Researcher: The target is a bacterial DUF5615 domain-containing protein: MMRLFLDECLSPRVANELMAEEGYYVVHPRNQGGLGEADHTVLARCIENNLIVVTENARDFRALAARADIHPGMIILPCLGRVQAKALIGAAIAHLGTLGDPSDVMVNKVLEAEADGTLTLYDLPEE

The starting minibinder is: SKEYAKEALSMLFDIFDPKNTRKQRKRKVQDLIKVLRERAKQKIALTEEEIESMMAAVRERYPGASEQLIDFLKKQMKIHRERANQ

A model of the two together, with the target as the first chain:
Amino acid sequence: MMRLFLDECLSPRVANELMAEEGYYVVHPRNQGGLGEADHTVLARCIENNLIVVTENARDFRALAARADIHPGMIILPCLGRVQAKALIGAAIAHLGTLGDPSDVMVNKVLEAEADGTLTLYDLPEE
Amino acid sequence: SKEYAKEALSMLFDIFDPKNTRKQRKRKVQDLIKVLRERAKQKIALTEEEIESMMAAVRERYPGASEQLIDFLKKQMKIHRERANQ
């Protein structure tokens, strides 16, 4: 079962639809509280709760991923709105399923989606 | 299960070795997760007591071990134990 944390910049409707349609466990700050928390605090809670971060804030979360000893994974989305964000999350999870169990594959990984649908799975730090 | 517990403990000691760079530790964590997944597919499980004993051994051998990392790995082992028993 996928366990996701959707960053506050993403619509809480995406979280609700993923739970209802896919049965994923999805946390969103508007549903559970925690709006405005610093990114390092968000990551610490996701590590504690085994949640993959889904965010549009590539720069700050890549820096955090590079410094972490461990994290459950990060999915970085382009800023394209609710419908496309949901579609890209679905495509990302389907892609991960071709590589193995998505939750296992994502440990310490970043999966970055581009507007054209290109998915890149990579490690940080690179050096 | 004793063989598996010994293997898993050895891998944990490798992960928590303070000589690891961050990159080396992350690779070793992935290796452990692959082993946990493979054993779960084979229906081979660690007991809850074995998991707790391993984490106690990590803390004893490496007193400076990150509690965040210990807790994360313990949760991963419990997840794969549940998968093995399904």

Modeller: All structures and binding effects here are computed predictions, not laboratory measurements.

Researcher: What does R37M+F72H+R83W do to the binder?

Modeller: It is expected to reduce affinity sharply. Originally, binder F72 rests against target I70, H71, P72 and V107, R83 forms salt bridges with target D101 and D104, and R37 makes only glancing contact. The mutant cannot be placed reliably, perhaps because it sacrifices both hydrophobic packing and charge pairing.

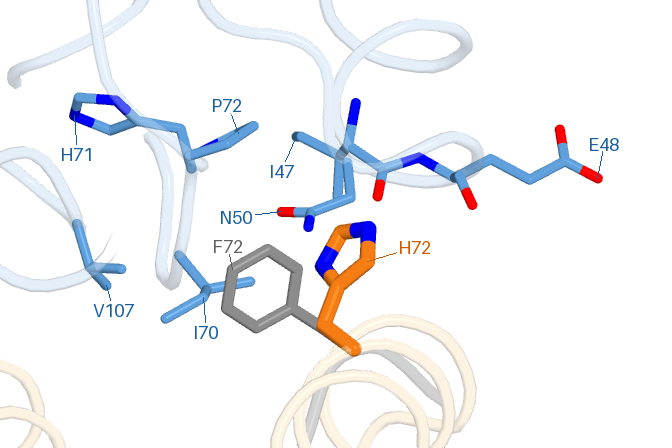
F72H overlaid on the earlier pose, with the old side chain gray, the new orange, and target residues including I70 and V107 blue. Here and below, any dashes link polar atoms that lie close in one sampled model; some don't hold up in repeat predictions, and the text doesn't count them.

Researcher: And V29F+D71Y?

Modeller: It scores far below the start, with no dependable pose. Binder V29 sits against target I70, where phenylalanine may be too bulky, although the change at D71, which has no stable contact, could also matter.

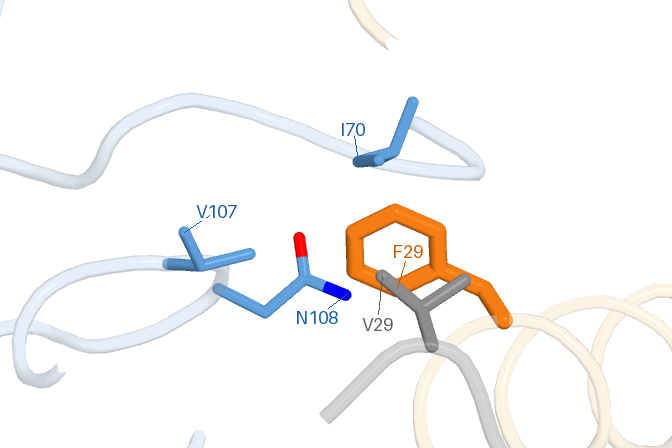
V29F with target I70, V107 and N108.

Researcher: What about Q68F+R83Q?

Modeller: By the model, it is much less likely to bind, and its placement is uncertain. It replaces binder Q68, which touches target I47, and removes the charge facing target D101 and D104.

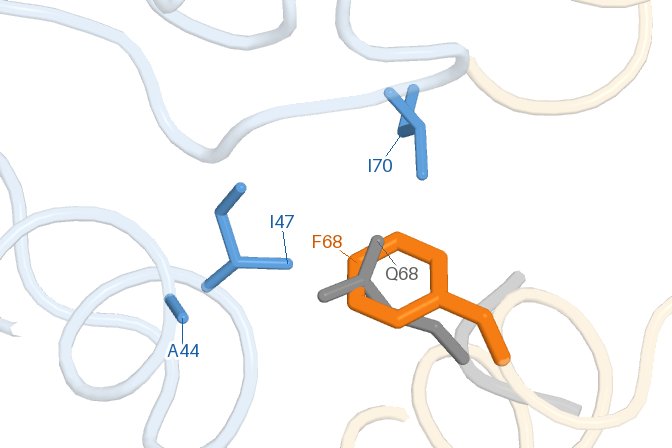
Q68F with target A44, I47 and I70.

Researcher: How does L69I+F72A fare?

Modeller: The modelled interface deteriorates. Binder residue 69 shifts from target I70 to D69, while alanine at 72 reaches only target I70. Losing the ring probably leaves that largely hydrophobic patch poorly covered.

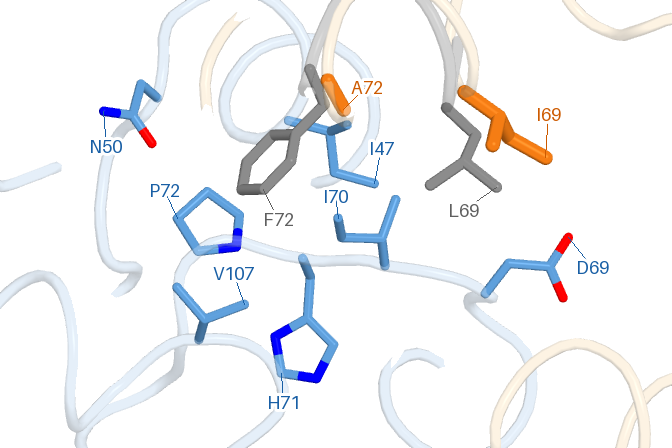
L69I+F72A with target D69, I70, P72 and V107.

Researcher: And Q68W+L69N+I79R?

Modeller: Predicted affinity falls steeply, and no reliable pose emerges. Polar asparagine may suit target I70 less than leucine does, but the bulk added near target I47 or the charge near target N50 could contribute.

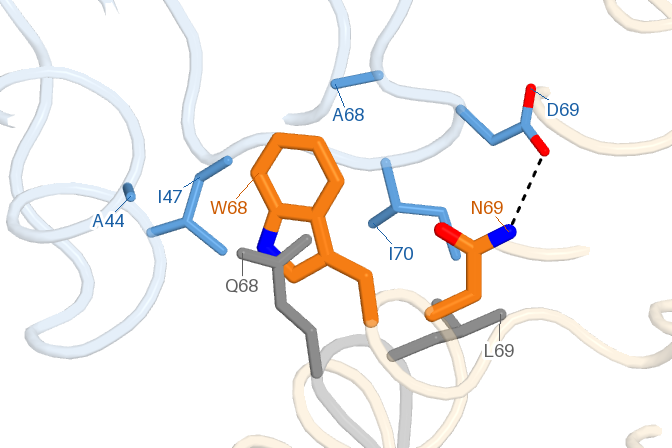
Q68W+L69N with target I47, D69 and I70.

Researcher: What happens with K75R+Q76F?

Modeller: It is expected to enhance affinity greatly and becomes the current lead. Binder K75 hydrogen-bonds to the target's E48 backbone; arginine instead lies along E48, bonding to the target's I47 backbone and N50. Phenylalanine trades Q76's bond to target N50 for packing against target S103 and V107. The pair plausibly adds nonpolar contact while keeping N50 partnered.

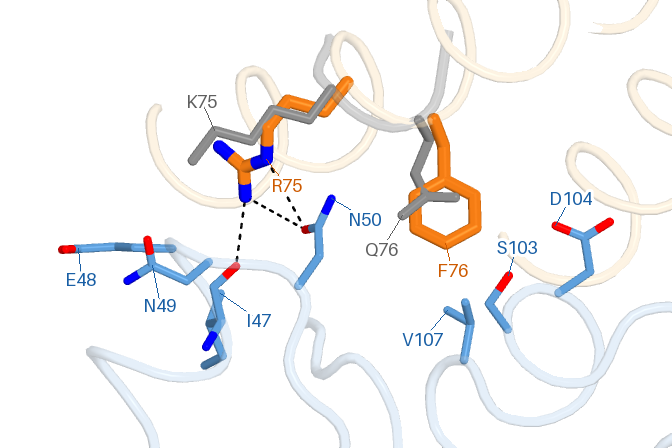
K75R+Q76F with target I47, E48, N50, S103 and V107.

Researcher: What does V29T+R81A do on that background?

Modeller: It scores about level with the current lead, which stays. Threonine, similar in shape to valine, keeps the contact with target I70, and binder position 81 has no lasting contact either way.

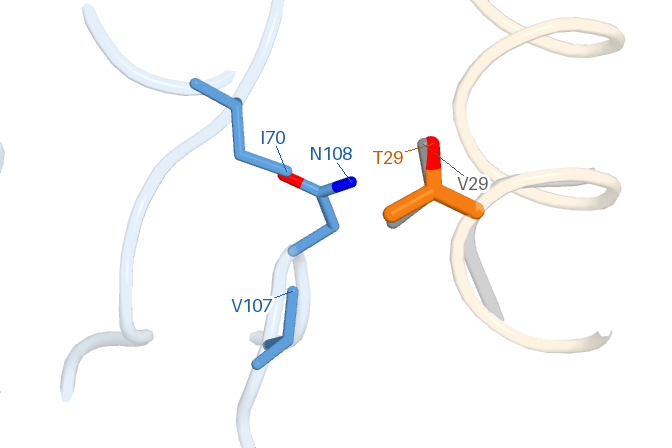
V29T with target I70, V107 and N108.

Researcher: And V29T+I33V+M55I?

Modeller: This mutant scores below the current lead. Threonine now only grazes target I70, and the shorter valine at 33 keeps target D104 but loses V107. Thinner packing may be responsible, though M55I, off the interface, cannot be excluded.

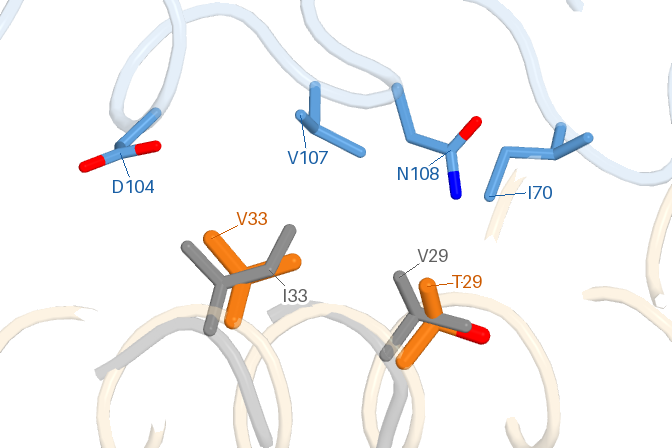
V29T+I33V with target I70, D104 and V107.

Researcher: How about R37S+K74R?

Modeller: The modelled interface improves, making this the current lead. Binder residue 37 only brushes target D104 before and after, and 74 makes no steady contact. Binder R83 gains a hydrogen bond to target S103, while Q30 loses one to the target's D104 backbone, so the contacts offer no clear explanation.

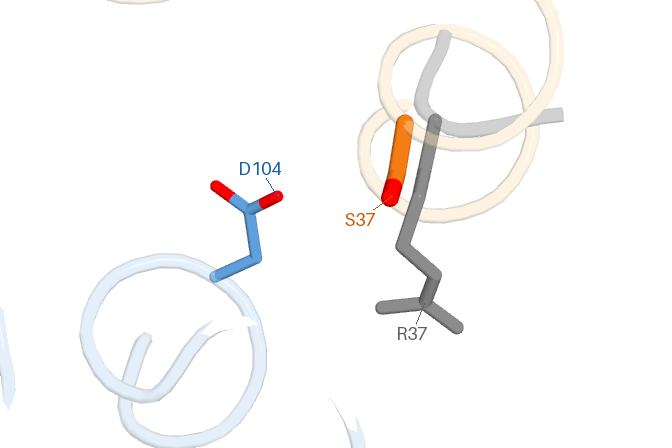
R37S with target D104.

Researcher: What comes of R25E+F72D+R83T?

Modeller: It is far less likely to bind, by the model, and has no trustworthy pose. Binder R25's salt bridge to target D69 probably gives way to repulsion, aspartate brings charge to the hydrophobic patch, and threonine cannot replace R83's salt bridges.

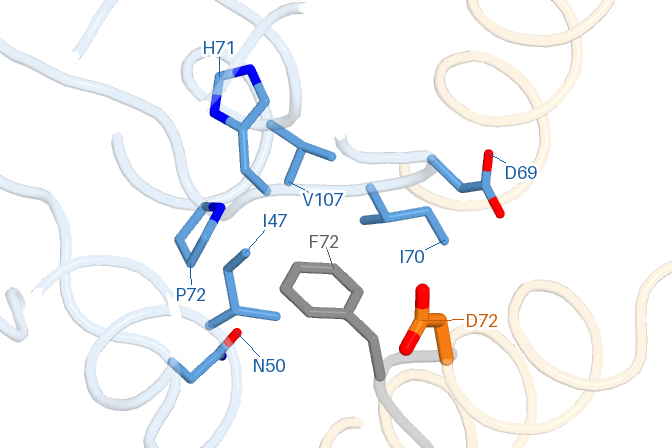
F72D with target I70, H71, P72 and V107.

Researcher: And K26F+Q30M+R83Y?

Modeller: The modelled interface deteriorates badly. Binder K26 donates hydrogen bonds to the target backbone at A65, A68 and L124, which phenylalanine's ring cannot do. Tyrosine also forfeits R83's salt bridges. Methionine's closer contact with target V107 apparently cannot compensate.

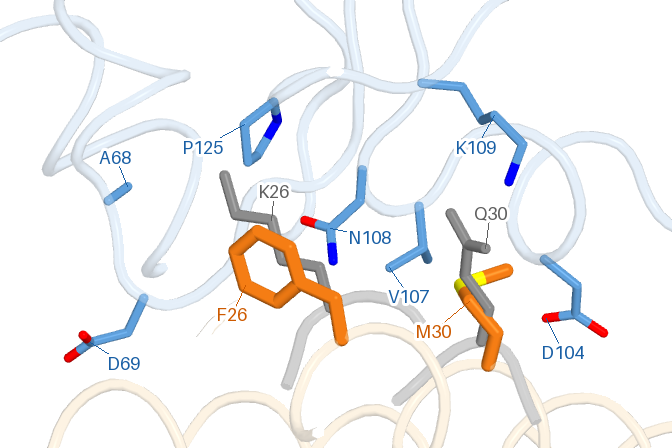
K26F+Q30M with target D69, V107, N108 and P125.

Researcher: What about K43G+M54L+L69I?

Modeller: It is expected to enhance affinity and becomes the current lead. Isoleucine keeps leucine's contact with target I70 and adds D69, while binder Q68 also reaches I70. Positions 43 and 54 have no steady contacts, but no single substitution can take the credit. The result suggests that F72A drove the earlier L69I+F72A decline.

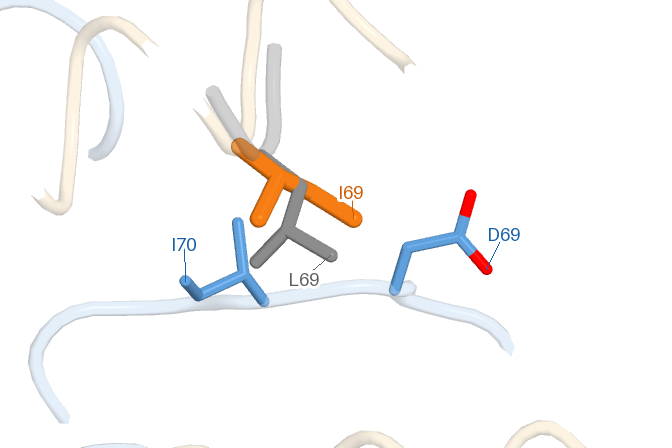
L69I with target D69 and I70.

Researcher: How does K26Q+F76Y compare?

Modeller: It scores far below the current lead. Glutamine still touches target N108 but loses lysine's backbone hydrogen bonds. That loss seems to outweigh tyrosine's new bond to the target's S103 backbone, although neither substitution is isolated.

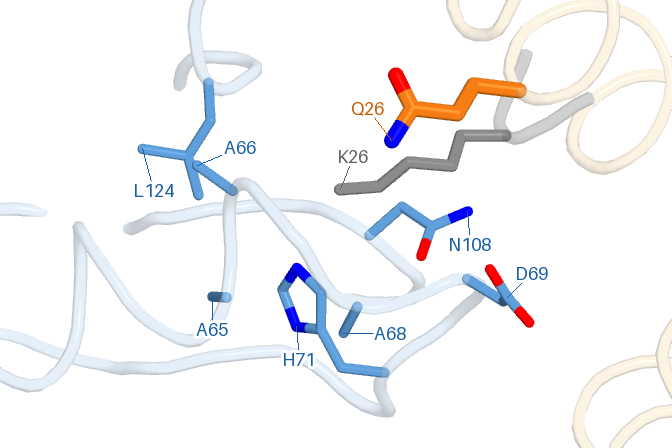
K26Q with target A65, A68, N108 and L124.

Researcher: And R22K+Q68W+R83Y?

Modeller: Expected affinity drops sharply, with no convincing pose. Binder R22 bonds to the target's R67 backbone and pairs with D69, an arrangement lysine may not reproduce. R83's charge also disappears, and tryptophan might crowd target I47 and I70.

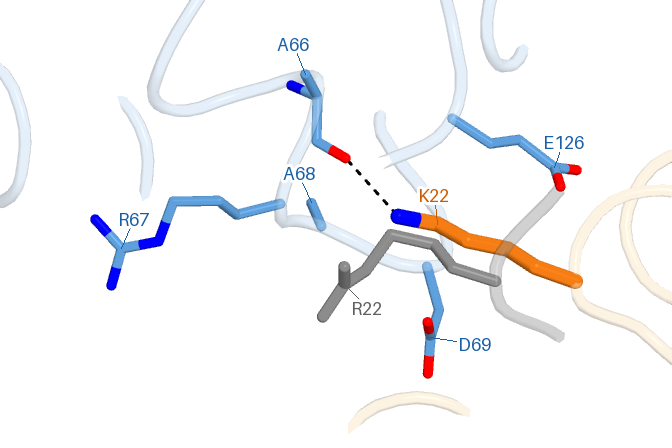
R22K with target R67 and D69.

Researcher: What does K26Q+S37R do?

Modeller: By the model, binding becomes much less likely. Glutamine again loses lysine's backbone bonds, and arginine swaps the hydrogen bond that S37 now makes to target D104 for contact with target G100. Binder R22 also loses its salt bridge. K26Q, shared by two large declines, is the likelier cause.

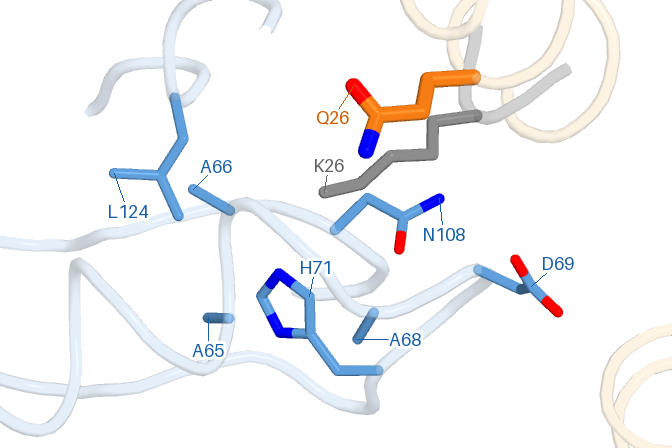
K26Q with target A65, A68, D69 and L124.

Researcher: How about V29T+I33V+F76H?

Modeller: It scores below the current lead. Binder positions 29 and 33 keep their partners, while histidine exchanges packing against target V107 for a hydrogen bond to target D104. Nonpolar contact may be worth more here, though V29T+I33V also appears in an earlier decline.

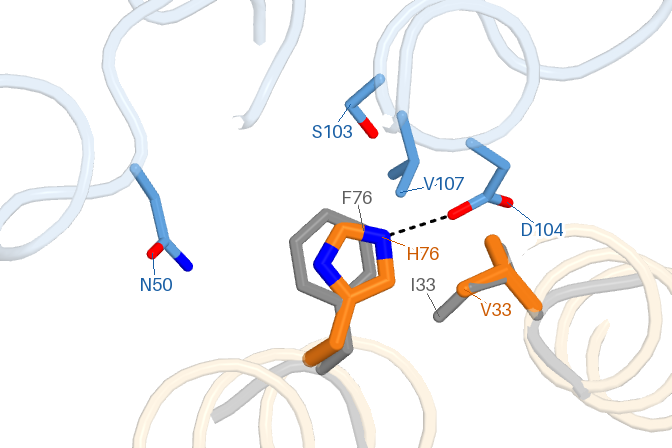
I33V+F76H with target D104 and V107.

Researcher: And K26R+F76L?

Modeller: It is expected to reduce affinity. Arginine keeps the charge but bonds to the target's P125 backbone instead of lysine's partners, suggesting that geometry matters too. Leucine loses the ring's contact with target V107.

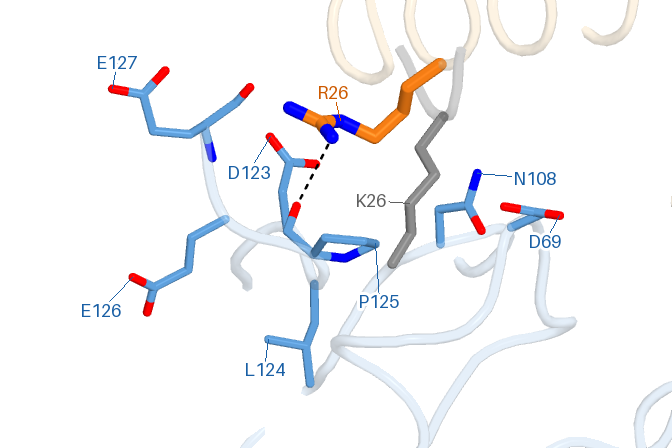
K26R with target N108, L124 and P125.

Researcher: What happens with K26S+Q30L?

Modeller: The modelled interface deteriorates. Serine bonds to target N108 but seems too short to reach lysine's backbone partners. Leucine touches target V107, giving up Q30's hydrogen bonds to that residue's backbone and to target D123.

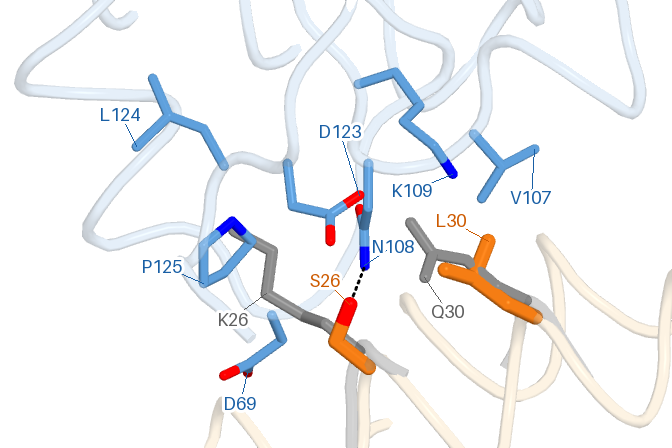
K26S+Q30L with target V107, N108 and D123.

Researcher: Which design is best overall?

Modeller: The current lead, carrying R37S+K43G+M54L+L69I+K74R+K75R+Q76F, scores far above the start and has a confidently predicted interface: SKEYAKEALSMLFDIFDPKNTRKQRKRKVQDLIKVLSERAKQGIALTEEEIESLMAAVRERYPGASEQIIDFLRRFMKIHRERANQ

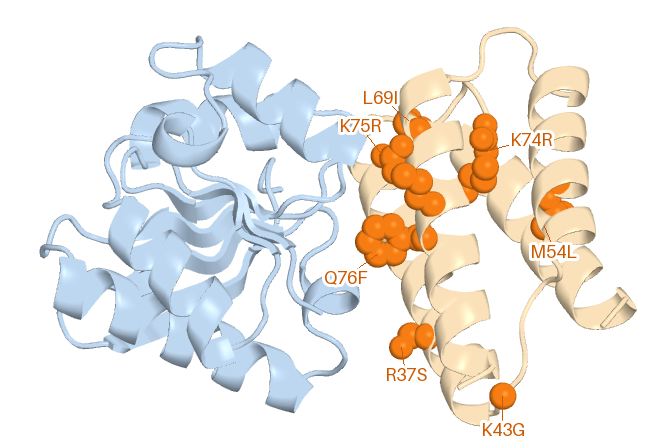
The final complex, with the target pale blue, the binder pale orange and side chains that differ from the start as orange spheres.

Researcher: What does this target want from a binder?

Modeller: The predictions favor hydrophobic cover over target I70 and V107, supplied by the binder's second and fourth helices. That means phenylalanine at 72 and 76, isoleucine at 33 and 69, and a compact side chain such as valine or threonine at 29.

Around that patch, they favor positive charges and hydrogen-bond donors: R22 and R25 for target D69, R83 for target D101 and D104, R75 for target I47, E48 and N50, and specifically lysine at 26 for the target's backbone carbonyls, with polar Q30 nearby.

They disfavor replacing K26 or R83, making 72 small or polar, and putting bulky aromatics at 29 or 68. Each preference is an inference, since every mutant combines substitutions.